Side-chain changes in a nanobody against an RrF2 family transcriptional regulator

The target, an RrF2 family regulator from Frisingicoccus sp. (possibly one domain of it): MLITKEIDYSLRMLSALASGEQMTMGDICSHEWVPQQFGYKILKKLAKAGMVDITRGNGGGCRICCDLGQVTLYELVQAMGSETRISACMEAGYKCSRRQQNHNCCVIHNNLTDIQRVLEDELKKHTLGGLIGI

The starting nanobody, a 117-residue VHH: QVQLAESGGGLVQPGGSLRLSCSASGGVFFLFPVGWYRQAPGKQRELVASIEPFDSDKTNYADSVKGRFTISRDNVEKRVYLEMNNLKPEDTAVYYCNAERYGEQYWGQGTQVTVSS

Co-folded model of the target and the binder:
């Protein structure tokens, strides 16, 4: 699924953080109806991607540290490690017997490549801020 | 609009060390491949080091700098660094930070590194 539960929950969590105020993970998850097991995992990925900053310890929490008006849905999908490829033959290193037998000529592969490009281009058109309504 | 700014260049003696820094505005550039390039007078611009985005510590180095230079990324400070140790006169060049977003290339203005006794 292209828009996974992780992507949906990450958008909700970013929406909660959009004001720039520091929040605990528990408060974010409670506010946005995100299961805590997902919340922790998503927060780590967002922090690794540089979208949020995490302060540990008593009195710590999470804070937005990117411009939601500039970060795209495509970039969020990449940060979450979600699959965007519509077919296995889009993967680097995929060995297709049909293409190998036809000197790397495959109309199906070529057409799916075009569809893949349109999908990726559409994801790049939408900022997280736009999706969240800010 | 990704905008890159380099700093940390200067004059140093052979065997010395410098640390270059690249900062970016207008995006989440640590989601992109980032590289350091250099161009000596009369030479073509060449890749020095690169670092892959967010989910990897994968780095790449030109053979001429392996073991002496280290590229790193700091997501808290929103910076990419090039630590240059055991500098040699042949390392003298203008060093450029580069990022690629959606096929578009972004370059800083460059910072001069001069290795001379």
């Amino acid at each position: 699924m292209l828009i996974t539960k992780e992507i949906d929950y990450s958008l909700r969590m970013l929406s909660a953080l959009a004001s720039g105020e520091q929040m605990t993970m528990g408060d974010i998850c409670s506010h946005e109806w995100v299961p805590q097991q997902f919340g922790y995992k998503i927060l780590k990925k967002l922090a690794k991607a540089g979208m949020v900053d995490i302060t540990r310890g008593n009195g710590g929490g999470c804070r937005i540290c990117c411009d939601l008006g500039q970060v795209t849905l495509y970039e969020l999908v990449q940060a979450m490690g979600s699959e965007t490829r519509i077919s296995a033959c889009m993967e680097a290193g995929y060995k297709c017997s049909r293409r190998q037998q036809n000197h790397n000529c495959c109309v199906i592969h070529n057409n799916l490549t075009d569809i893949q490009r349109v999908l990726e281009d559409e994801l790049k058109k939408h900022t997280l801020g736009g999706l969240i309504g800010i | 609009q990704v905008q890159l700014a380099e700093s940390g260049g200067g004059l140093v003696q052979p065997g010395g060390s410098l640390r270059l820094s690249c900062s970016a505005s207008g995006g989440v550039f640590f989601l992109f491949p980032v590289g350091w390039y250099r161009q000596a007078p009369g030479k073509q611009r060449e890749l020095v080091a690169s670092i892959e985005p967010f989910d990897s510590d994968k780095t790449n180095y030109a053979d001429s700098v392996k073991g002496r230079f280290t590229i790193s990324r700091d997501n808290v400070e929103k910076r990419v660094y090039l630590e240059m140790n055991n500098l040699k006169p042949e390392d003298t060049a203008v060093y450029y930070c580069n990022a690629e977003r959606y096929g578009e290339q972004y370059w800083g203005q460059g910072t001069q590194v001069t290795v001379s006794s």

The site on the target comprises helical residues A47, K48, A49, Y74, E75, Q78, A79 and K124, plus loop residues G50, M51, C65, C66, Q70, V71 and T72. All structures and outcomes here are computed, not measured. Numbering runs sequentially along each chain, without an antibody scheme. Every change is in the nanobody, and each variant is compared with the parent, the best design so far.

1. L31V shortens a CDR1 residue whose contacts are unknown, since the starting design cannot be placed reliably. The variant ranks higher and becomes the parent. V31 lies against target E75, and its compact, branched side chain may help the loop settle there.

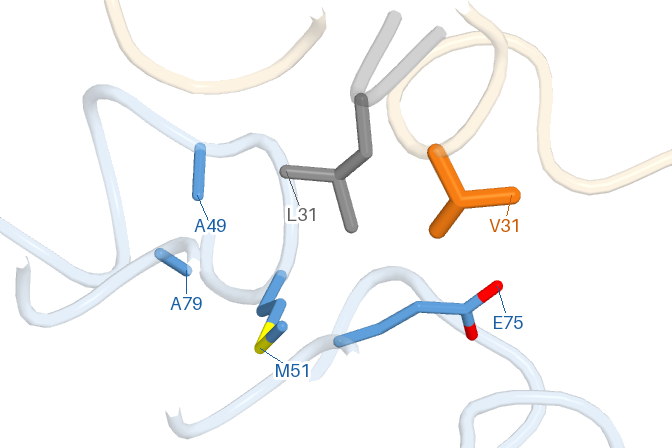
L31V near target A49, M51, E75 and A79, with the old side chain gray, the new one orange and target residues blue. Dashes in these pictures mark polar contacts in a single prediction; the discussion ignores those that don't recur across predictions.

2. Y102Q replaces a CDR3 tyrosine that hydrogen-bonds to target T72 and E75 and rests against both, as well as Y74 and K124. It scores far below the parent, and no reliable binding mode remains. Glutamine can form hydrogen bonds but probably cannot replace the ring's broad packing surface.

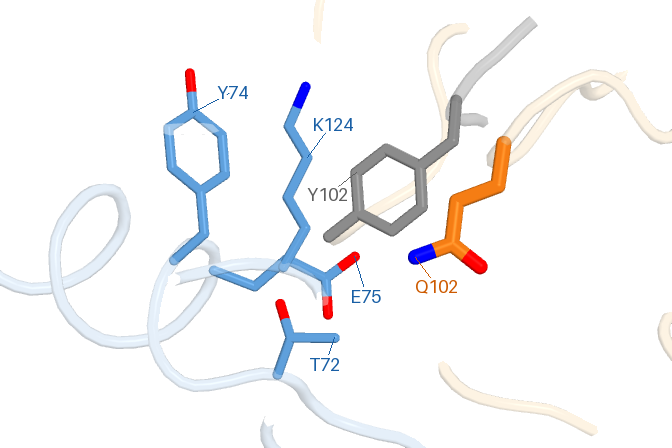
Y102Q with target T72, Y74, E75 and K124.

3. F30L/R101T changes two contact residues. F30, in CDR1, touches target A49, M51, C66 and V71, while R101, in CDR3, forms a salt bridge with target E75 and a hydrogen bond to the Q70 backbone. The pair is predicted to be severely damaging, leaving the complex unresolved. Losing either the ring or the charge could be responsible.

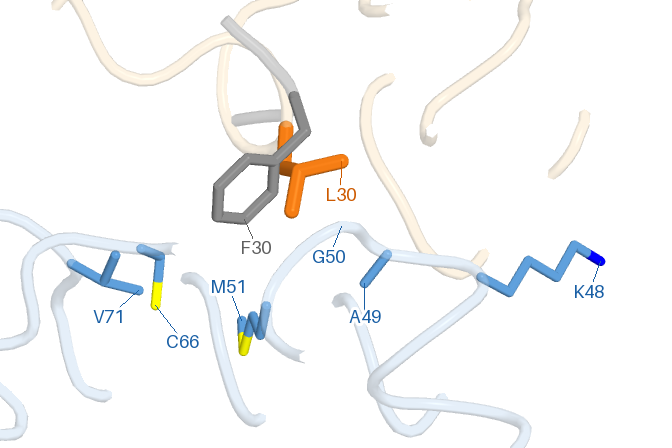
F30L overlaid on the parent's pose, with target K48, A49, G50, M51, C66 and V71.

4. P33T replaces a CDR1 proline that has no stable contact with the target. It is predicted to be advantageous and is carried forward. T33 makes no steady contact either, but nanobody D55 now meets target K48. Releasing proline's backbone constraint may let the loops sit better.

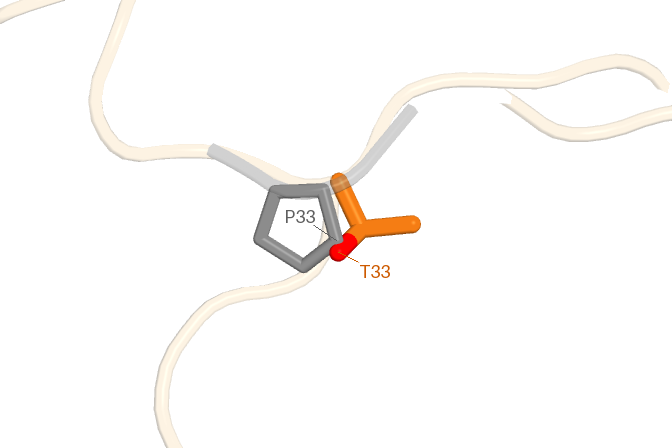
P33T, with no target residue close enough to draw.

5. V34T adds polarity at the next position, which also lacks a lasting target contact. It is predicted to be tolerated, ranking about level with the parent, and is not kept. T34 stays off the interface, and its similar shape may explain the neutral result. Nanobody D55 loses target K48, suggesting that this contact matters little.

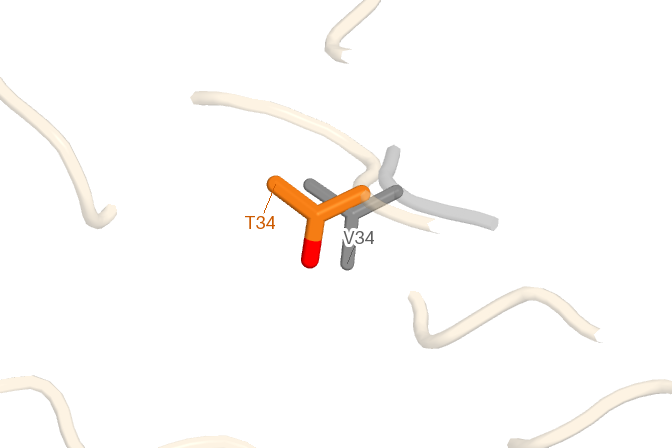
V34T, with no target residue in drawing range.

6. G27A/F30R alters a CDR1 glycine that grazes target Q70, along with F30, now seated on target G50, M51, C66 and V71. The variant ranks much lower and has no dependable pose. A charge on this largely nonpolar patch is a plausible cause, though lost glycine flexibility could contribute.

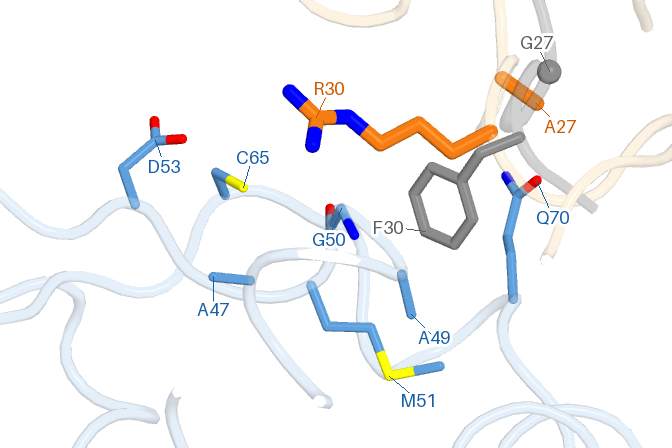
G27A/F30R near target A47, A49, G50, M51, D53, C65 and Q70.

7. Y102W enlarges the ring that contacts target T72, Y74, E75 and K124. It scores below the parent. Tryptophan still lies against T72, E75 and K124, but loses Y74 and both hydrogen bonds. An aromatic face seems sufficient to hold a pose, with tyrosine's hydroxyl likely adding to the fit.

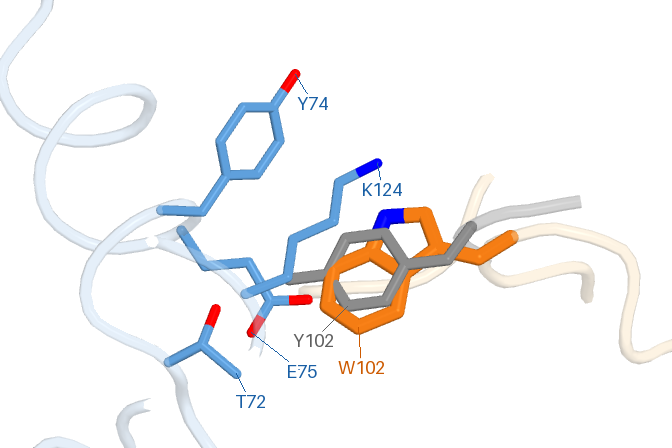
Y102W beside target T72, Y74, E75 and K124.

8. F30Q puts an amide in place of the ring on target G50, M51, C66 and V71. This is predicted to be damaging. Q30 only brushes target A49, G50, C65 and C66, while nanobody F54 picks up target M51 and nanobody D55 lets go of K48. A flexible polar chain probably covers this patch poorly.

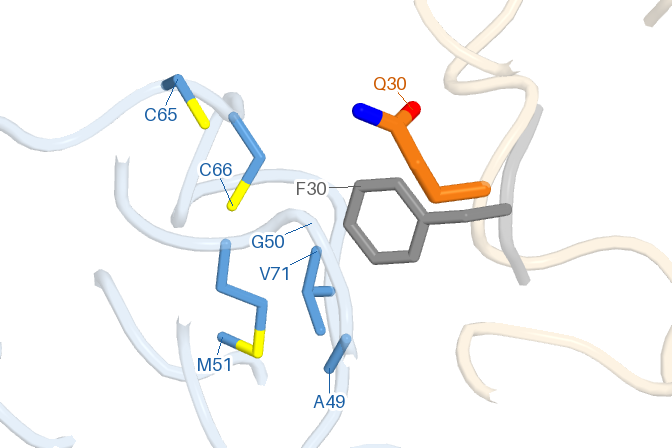
F30Q with target A49, G50, M51, C65, C66 and V71.

9. F54Y/Y102H adds a hydroxyl to the CDR2 ring lying on target A49, E75, Q78 and A79, and shrinks the ring that hydrogen-bonds to target T72 and E75. The variant scores far below the parent and cannot be placed with confidence. Histidine may fall short of tyrosine's partners, but the two changes cannot be separated.

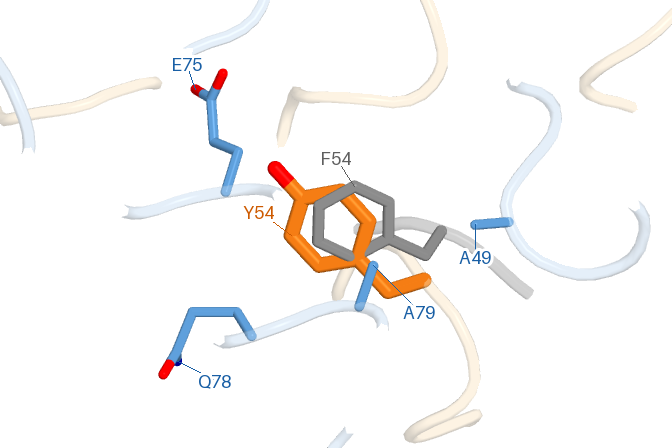
F54Y superimposed on the parent's pose, with target A49, E75, Q78 and A79.

10. R101K keeps the positive charge at the position that links target E75 and the Q70 backbone. It is predicted to be highly damaging, with no convincing pose left. Charge alone appears insufficient: arginine's flat guanidinium group can donate hydrogen bonds across a wider span than lysine's amine, which likely helps it hold both partners.

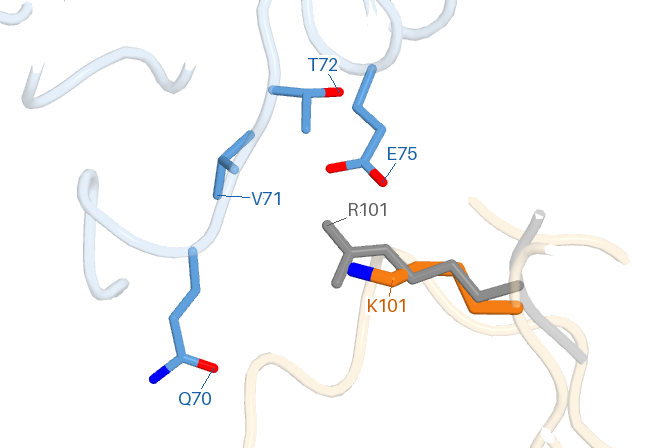
R101K with target Q70, V71, T72 and E75.

11. F30Y adds one hydroxyl to the ring against target G50, M51, C66 and V71. The variant ranks far lower, and its placement becomes uncertain. The hydroxyl may crowd the patch or be buried without a partner, so being aromatic is apparently not enough here.

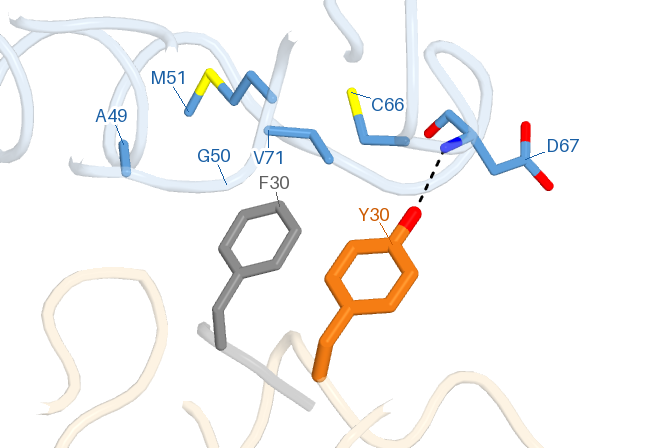
F30Y among target A49, G50, M51, C66, D67 and V71.

12. F29L/P53A changes one residue in CDR1 and one in CDR2, neither in steady contact with the target. It scores above the parent and replaces it. The new residues also stay off the interface, but the pose shifts. Nanobody V28 moves from target Q70 to M51, and F30 leaves target G50 and M51 for Q78 and A79. Altered loop shape is a likely reason, though neither change can be credited alone.

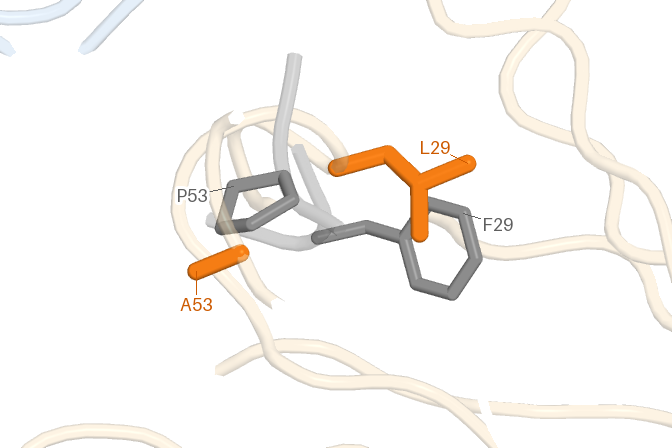
F29L/P53A, with no target residue near enough to show.

13. F54I/R101N replaces the ring now resting on target Y74, E75 and Q78, and the arginine joining target Q70 and E75. It ranks far below the new parent and yields no trustworthy complex. Asparagine is short and cannot form a salt bridge, which might be explanation enough, so isoleucine's effect is unknown.

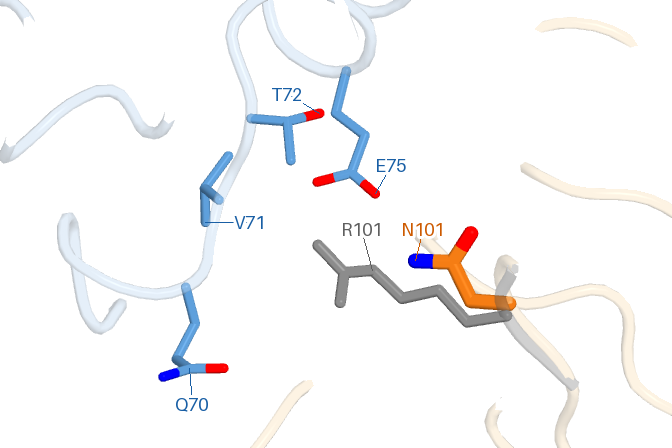
R101N laid onto the parent's pose, with target Q70, V71, T72 and E75.

14. F54Y/Y102E changes the ring on target Y74, E75 and Q78, and the tyrosine now contacting target T72, E75 and K124. The combination is predicted to be very damaging, and no clear pose emerges. Glutamate gives up the ring and could repel E75, although F54Y may share the blame.

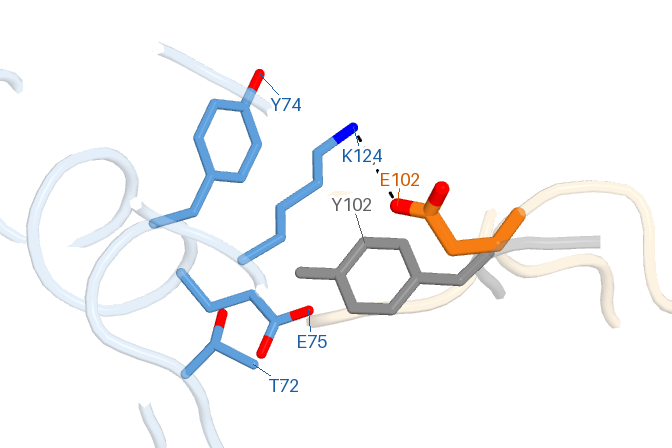
Y102E with target T72, Y74, E75 and K124.

15. F54S/Y102L removes those same two rings, which flank target E75. It scores well under the parent, a large drop with no settled binding mode. Serine offers little packing surface, and leucine's side chain cannot hydrogen-bond, so both sides of the contact probably suffer.

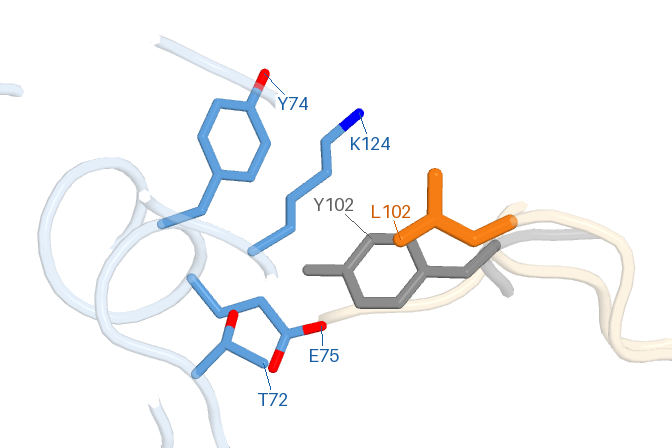
Y102L overlaid on the parent's pose, with target T72, Y74, E75 and K124.

16. Y102W returns on the current parent, where tyrosine packs against target T72, E75 and K124 and hydrogen-bonds to the first two. This time it ranks far lower. W102 keeps the packing but neither hydrogen bond, again pointing to the hydroxyl. Nanobody V28 also trades target M51 for V71, and F30 loses target Q78, which may explain the steeper fall.

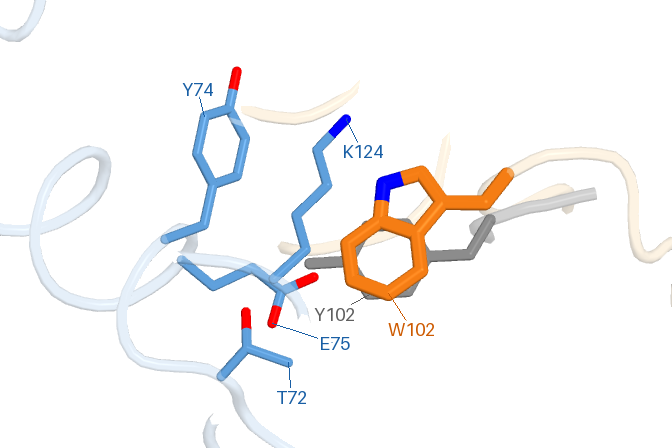
Y102W near target T72, Y74, E75 and K124.

17. V28R/Y102Q replaces a CDR1 valine touching target M51 and C66, plus the tyrosine on target T72, E75 and K124. It is predicted to be strongly damaging, and the model finds no reliable placement. Y102Q did the same by itself on an earlier parent, so this says little about V28R.

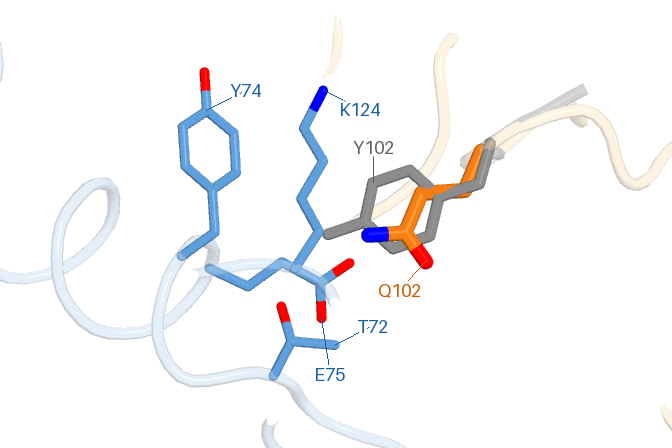
Y102Q superimposed on the parent's pose, with target T72, Y74, E75 and K124.

18. F30R, now alone, replaces the ring in its shifted seat on target A49, Q78 and A79. The variant scores far below the parent and has no well-defined pose. A long, charged chain probably suits these small alanine surfaces poorly.

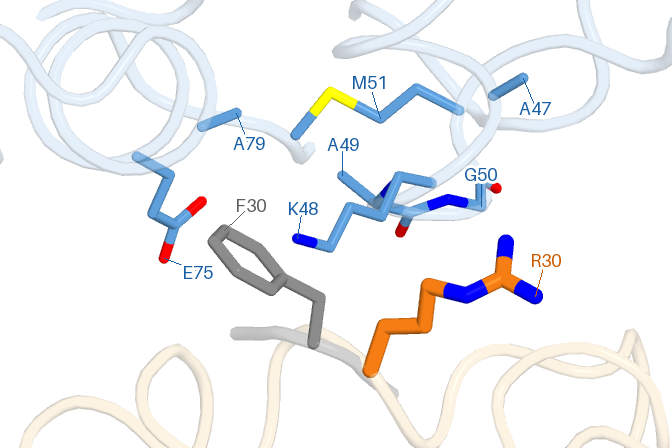
F30R laid onto the parent's pose, with target A47, K48, A49, G50, M51, E75 and A79.

The best design overall is variant 12, carrying F29L/L31V/P33T/P53A: QVQLAESGGGLVQPGGSLRLSCSASGGVLFVFTVGWYRQAPGKQRELVASIEAFDSDKTNYADSVKGRFTISRDNVEKRVYLEMNNLKPEDTAVYYCNAERYGEQYWGQGTQVTVSS

It ranks far higher than the start, and its predicted interface is moderately confident.

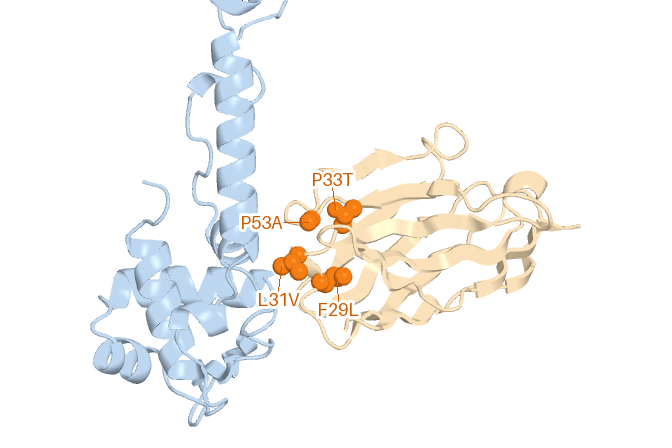
The final complex, with the target pale blue, the nanobody pale orange and side chains that differ from the start as orange spheres.

The predictions favor an interface built around target E75, which nanobody V31, F54, R101 and Y102 all contact. Position 101 needs arginine, apparently to engage both E75 and the target's Q70 backbone. Position 102 does best with tyrosine, which packs on target T72, E75 and K124 while hydrogen-bonding to the first two. Position 30 prefers phenylalanine's nonpolar ring against target A49, Q78 and A79, and position 31 prefers valine to leucine. Nanobody F54 on target Y74, E75 and Q78, and V28 on target M51 and C66, are reasonable to keep, though neither is tested alone.

The changes to avoid are polar or charged side chains at 30, tyrosine included, and even conservative swaps such as R101K or Y102W. The predicted gains come from shortening residue 31 and from changing loop residues that make no steady target contact, while leaving the arginine and the three interface rings intact.